The target was the ribosome-associated translation inhibitor RaiA from an Acidobacteriota bacterium.

Target sequence: MTSGGGQPVRLNLTGRHVSISEELHALVEAQVERVDRIMKDSAVSARVVLDLEGGRHCVDVKVHAREDHILPGAAEAESWDASLHAAFDKVLHQAHTVKGKWESRNRRGAKAGAVPGKPPETATA

Starting minibinder: SNEEKLKEIEEVVKALENLVKDPELMTFENVAAVFRSIKKVFKLLSKKNRKILYKKILKVLKEMKKRYGESVLAAYSEHMTRKIFSQ

The predicted pose of the binder on its target:
Amino acid sequence: MTSGGGQPVRLNLTGRHVSISEELHALVEAQVERVDRIMKDSAVSARVVLDLEGGRHCVDVKVHAREDHILPGAAEAESWDASLHAAFDKVLHQAHTVKGKWESRNRRGAKAGAVPGKPPETATA
Amino acid sequence: SNEEKLKEIEEVVKALENLVKDPELMTFENVAAVFRSIKKVFKLLSKKNRKILYKKILKVLKEMKKRYGESVLAAYSEHMTRKIFSQ
């Protein structure tokens, strides 16, 4: 697996005190796909640990993105759909922040030589 | 028979619709079970009937998204639909 646009995000999914069924794996995959869509293929891999202790559905997510950005998210709830929602919302919030930084840097790179006094986000066409 | 297959299509589509209509039934276990049934029916269908099933499922997913937004179970349902119908 390499970073970049043509490859799906590698998923490493581990269960502690819980067996990972095909359906539970797919539940996590759907969330990883949401992250991948938001990051426009800049995500490289996702490490997800699921732990079930006494009814507490614990989720720990780390998404590794290009330029070595790590997007963590963790949560506990009374169901996997609730805990995955909470954990991945934290990851998605950070994904939006990192995406914003990349888009600003790309605009500055594309606009090298912009005239002083113009907004840096003004495109020259 | 084709009539039997169309009836099977209506049954699995109705099962999904019933989950979407009742928030207390919208659980991971119930949604996963319905998609297992959808997959079984899909495997037995002609290409023509697979298109009919697909169109009906997409209509239900649209309603699911309207009711529940970008929920984990809506995302799972979209994922499973793509996985089944890309075969």

All structures, and every gain, loss or tie described here, were computed rather than measured.

The R36H/L73H/Y76N mutant's predicted affinity fell far below that of the starting design, which remained the current lead. Binder R36, on helix 2, had formed a salt bridge with target E23. On helix 4, L73 had rested against target D81, and Y76 against target A26 and L27. The mutant could not be placed reliably, and no single mutation could be blamed.

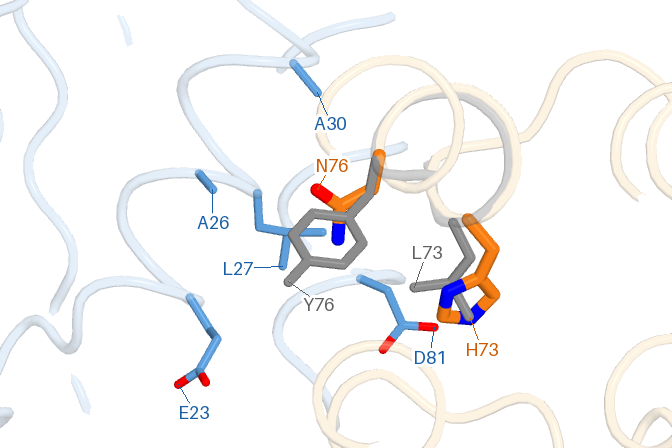
Y76N and L73H overlaid on the earlier pose near target E23, A26, L27 and D81, with old side chains gray, new ones orange and target residues blue. The close-ups each come from a single predicted structure, whose polar contacts are dashed; the description keeps to bonds found in a majority of the models.

With H79R, the complex was predicted to form less readily. The helix 4 histidine had packed against target A26, E29, A30 and E33, hydrogen bonding to both glutamates. Arginine formed salt bridges with them but lost the packing on A26 and E33, suggesting that the ring's fit mattered more than added charge.

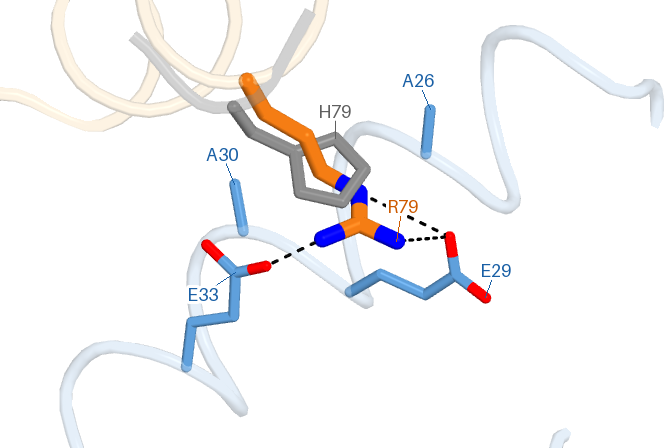
H79R beside target A26, E29, A30 and E33.

For A32V/R36E, the computed verdict was strongly detrimental, with no dependable binding mode. Both helix 2 positions had contacted target E23. The new glutamate may have repelled it, and the branched valine may have crowded it.

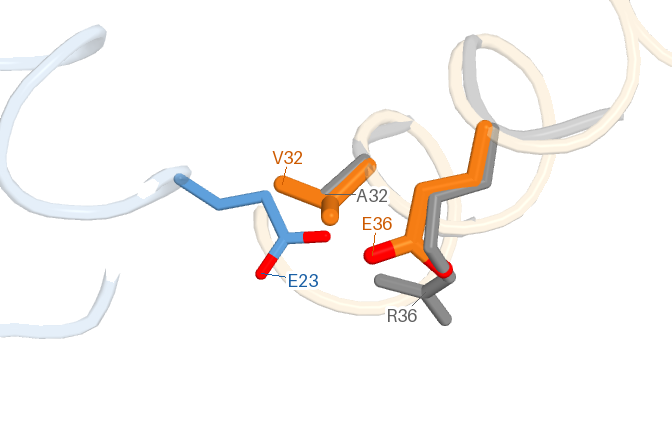
R36E and A32V overlaid on the earlier pose near target E23.

F28A/H79W was a probable large impairment and left the binder's placement uncertain. Alanine removed the helix 2 ring that had covered target E23, L24 and L27, while tryptophan added bulk beside target A26 and A30. Either could have upset the fit.

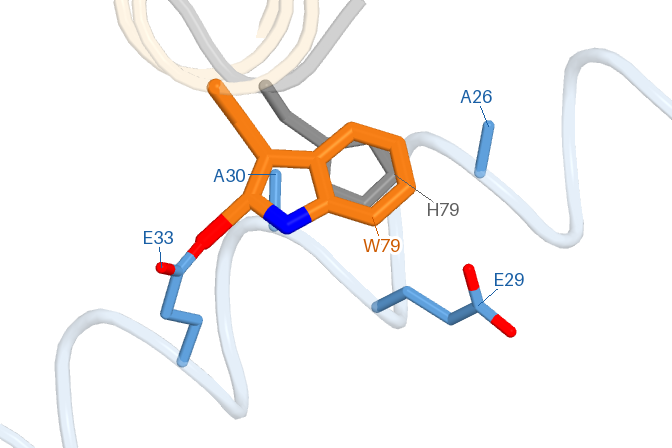
H79W with target A26, E29, A30 and E33.

Put simply, F28I/V72H was predicted to make the binder stick far less tightly. V72, early in helix 4, had nestled among target L27, Q31, D81 and H85. No convincing complex emerged, perhaps because both mutations disturbed the nonpolar packing around target L27.

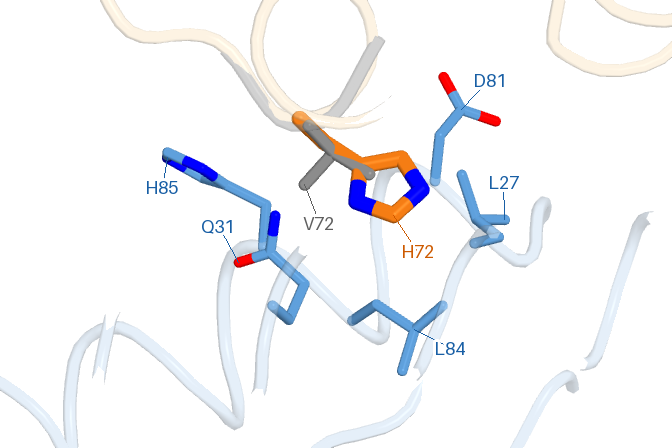
V72H overlaid on the earlier pose among target L27, Q31, D81, L84 and H85.

What R36Q/R82K/K83R produced was much weaker predicted binding, with no settled orientation. Binder R36 and R82 had formed salt bridges with target E23 and E33 respectively, while K83 had only grazed target E29. The two helix 4 swaps preserved charge, but their effect could not be separated from the loss of charge at 36.

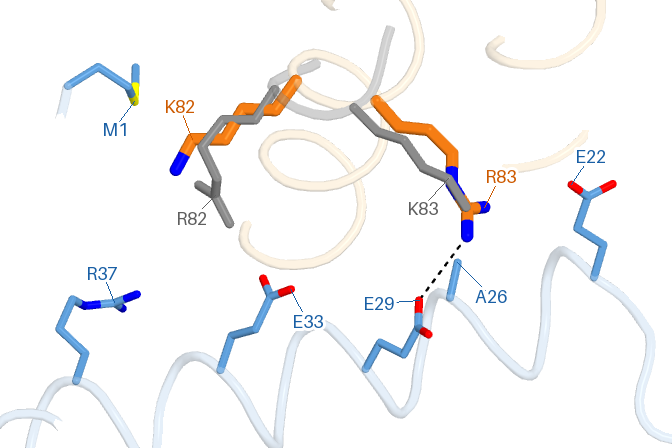
R82K and K83R near target E29, E33 and R37.

The E70L mutant's predicted affinity decreased. This binder loop position only brushed target R34 before and after, but binder A75 lost its packing against that arginine. An acidic side chain probably suited the nearby positive charge better than leucine did.

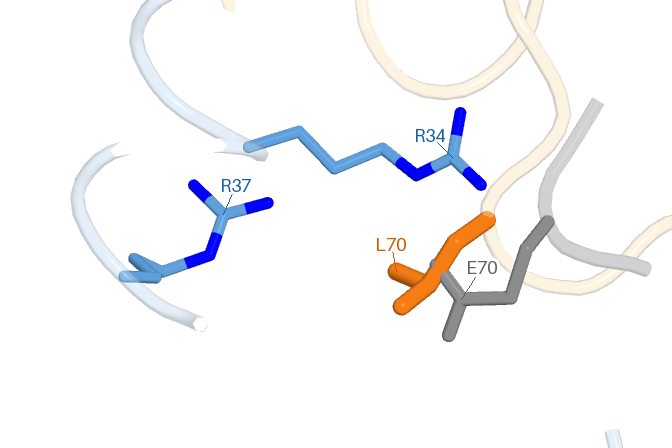
E70L near target R34 and R37.

With Y76D, the complex was expected to form far less readily, and no reliable arrangement was found. The tyrosine had lain over target A26 and L27. A short, charged aspartate was presumably a poor cover for this nonpolar patch on an acid-rich helix.

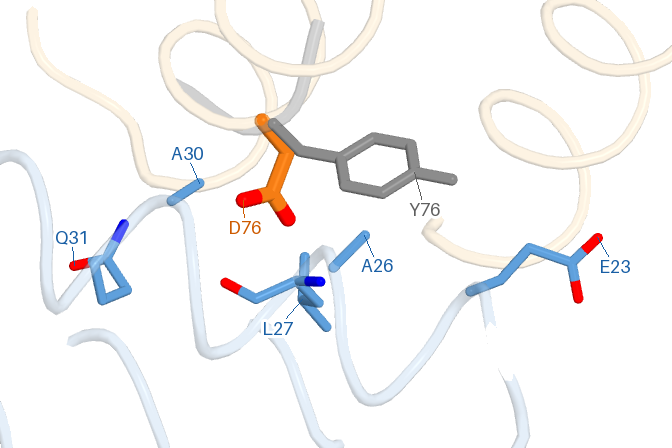
Y76D overlaid on the earlier pose near target A26, L27 and A30.

The computed verdict on F28K/V72S/A75F was severely detrimental. Two nonpolar contacts with target L27 were exchanged for charged or polar side chains, and a large ring replaced the alanine beside target R34. Any of these might explain why the binder could no longer be positioned with confidence.

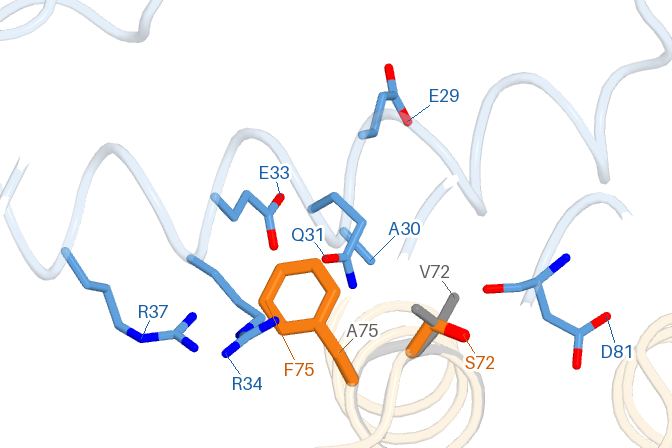
V72S and A75F overlaid on the earlier pose near target Q31, R34 and D81.

V72L was a probable improvement and became the current lead. Leucine kept the contacts with target L27, Q31 and H85, traded D81 for nonpolar L84, and gained a backbone hydrogen bond to Q31. Backbone hydrogen bonds also appeared between binder F28 and target D81, and between binder E70 and target R34, so the benefit may have come partly from a reseated interface.

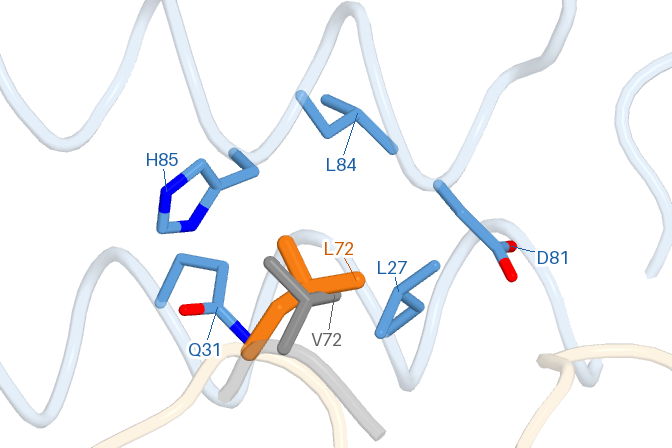
V72L among target L27, Q31, D81, L84 and H85.

In short, E78D was predicted to leave the binder sticking about as before, and it was not kept. Shortening this helix 4 side chain removed only a glancing contact with target R37. Binder S71, L72 and H79 gained contacts with target R34, D81 and E29 respectively, to no evident net benefit.

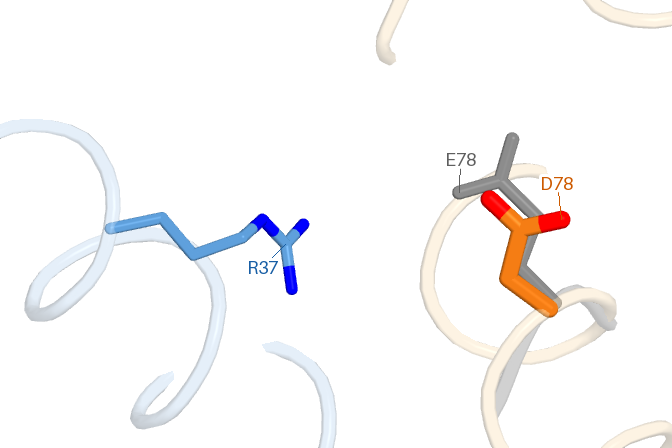
E78D near target R37.

What F28D produced was far weaker modelled binding and no trustworthy complex. Phenylalanine had packed against target E23, L24 and L27. Aspartate likely left the leucines uncovered while bringing negative charge close to target E23 and D81.

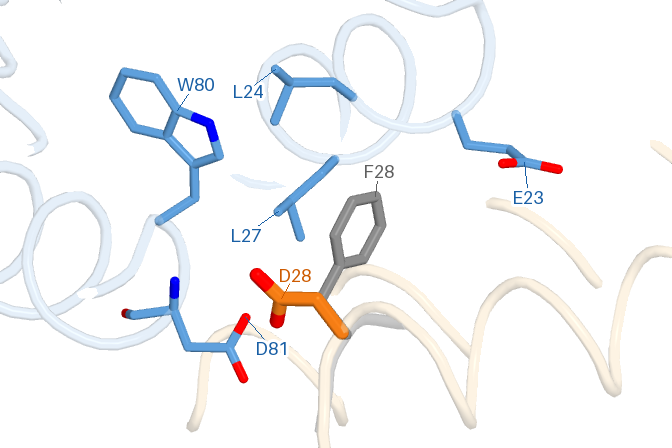
F28D overlaid on the earlier pose near target E23, L24, L27 and D81.

The H79W single mutant's predicted affinity dropped sharply. Tryptophan packed against target A26, E29 and A30 and kept the hydrogen bond to E33, but lost the one to E29. Histidine has two ring nitrogens to tryptophan's one, and its smaller ring probably fitted better between the glutamates.

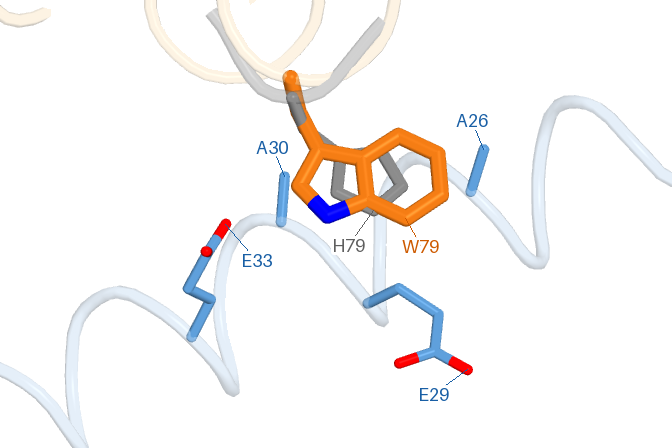
H79W against target A26, E29, A30 and E33.

With K43E/A75Y, the complex was predicted to form much less readily. Position 43, on helix 2, made no lasting target contact in either form. Tyrosine leaned on target R34, but the backbone hydrogen bonds of binder F28, E70 and L72 disappeared. Its bulk may have shifted the binder, although the charge reversal could also have contributed.

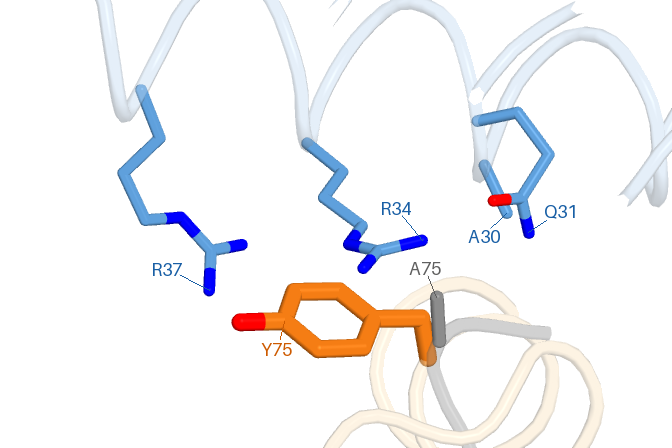
A75Y near target A30, Q31, R34 and R37.

For R36N/K65R/E70D, the computed verdict was beneficial, and all three joined V72L in the current lead. Binder N36 held target E23 by a hydrogen bond in place of the salt bridge, while R65, on helix 3, made no stable contact. Binder D70 kept the backbone hydrogen bond to target R34 and added packing and a salt bridge there. That was a plausible source of the gain, though E70D was never tested alone.

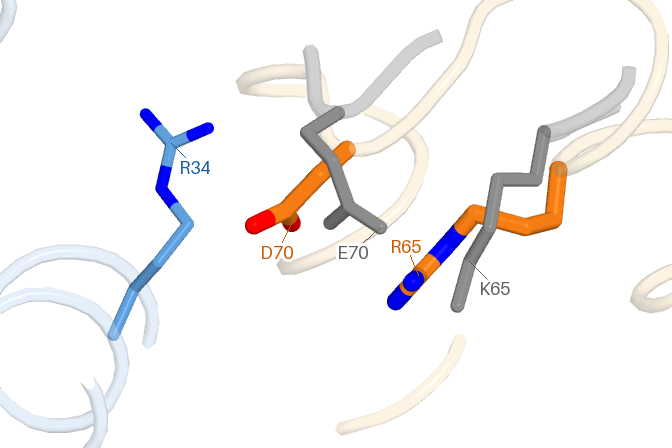
E70D and K65R, shown with target R34.

F28N/N36A/S71A was a probable major impairment, leaving no well-defined complex. It removed the ring over target L24 and L27, the side chain bonded to target E23, and a loop hydroxyl near target R34. The result echoed F28D without isolating position 28.

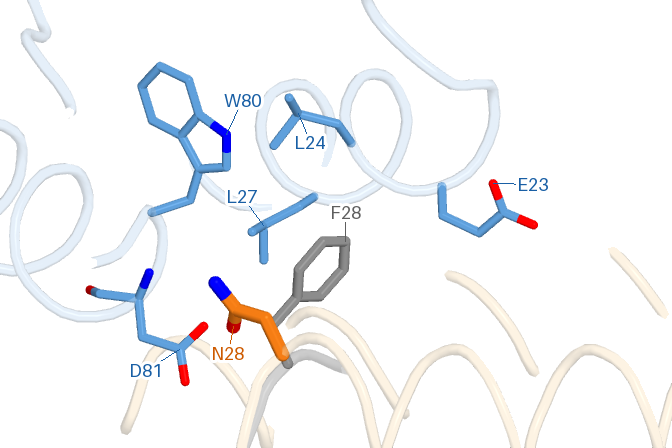
F28N overlaid on the earlier pose near target E23, L24, L27 and D81.

Put simply, L72F/Y76W/H79Y was expected to make the binder stick much less tightly, and its position became uncertain. All three mutations enlarged helix 4 side chains facing the target stretch from A26 to E33, which may have held the helices apart.

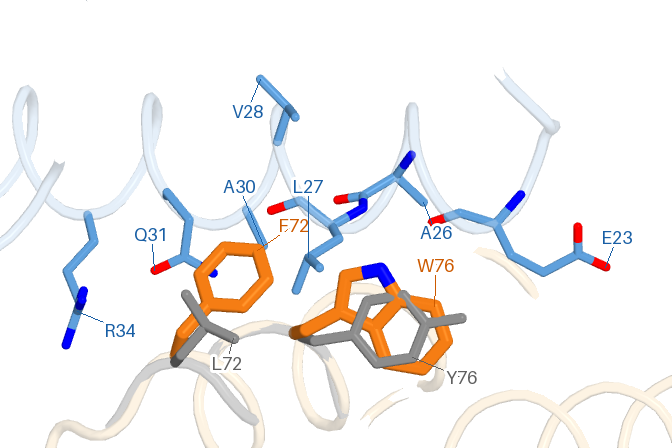
L72F and Y76W overlaid on the earlier pose near target A26, L27, A30 and Q31.

What L72V/R82Y produced was much weaker predicted binding. Valine touched target D81 again instead of L84, and the backbone hydrogen bonds at binder positions 28, 70 and 72 were lost. Tyrosine gave up the salt bridge to target E33 and met target M1 instead. Both undoing V72L and losing the charge pair could have mattered.

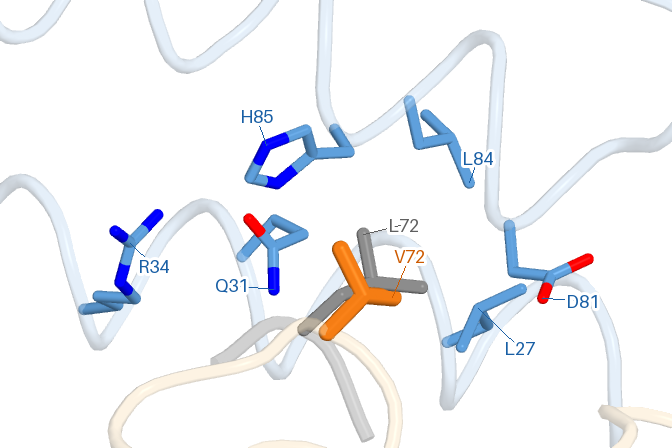
L72V among target L27, Q31, D81, L84 and H85.

The K21N/L72G mutant's predicted affinity increased, and it became the current lead. Position 21, on helix 1, had no persistent target contact, and glycine only skimmed target L27, Q31, D81 and H85. Binder D70 moved its backbone hydrogen bond from target R34 to H85, ending near the like-charged target D89. Binder L73 gained packing on target D81, while F28 lost its bond there. Glycine may have let the neighbouring loop resettle, but the contacts did not clearly explain the gain.

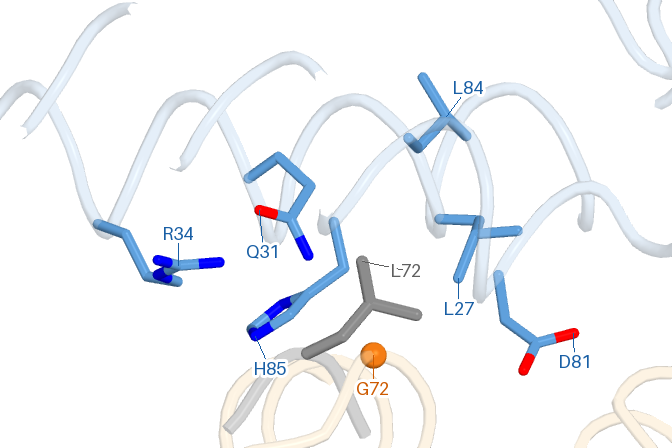
L72G near target L27, Q31, D81 and H85.

This mutant was the best design overall, predicted to be far better than the start. It carried K21N, R36N, K65R, E70D and V72G.

Final sequence: SNEEKLKEIEEVVKALENLVNDPELMTFENVAAVFNSIKKVFKLLSKKNRKILYKKILKVLKEMRKRYGDSGLAAYSEHMTRKIFSQ

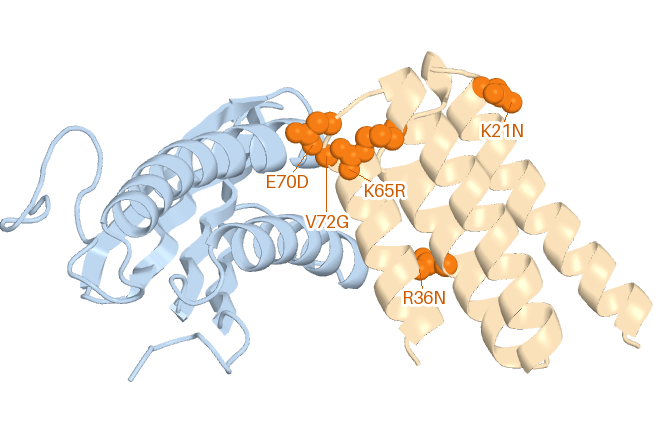
The final complex, with the target pale blue, the binder pale orange and side chains that differ from the start as orange spheres.

The predictions favored aromatic cover for the target's nonpolar patch, with binder F28 over target L24 and L27, and binder Y76 over target A26 and L27. At binder position 79, facing target E29, A30 and E33, compact histidine beat both arginine and tryptophan. Around these, the best design met target E23 with a small A32 and a hydrogen-bonding N36, rested L73 on target D81, and paired basic R82 and K83 with target E33 and E29. None of these outer positions was tested alone.

The predictions also favored an acidic residue at binder position 70. At 72, leucine beat valine, yet glycine together with K21N did better still, so side-chain packing there appeared dispensable. The clearest things to avoid were aspartate at 28 or 76, leucine at 70, and arginine or tryptophan at 79. Aromatic rings at 72 or 75 also fared badly, though they were tried only alongside other mutations.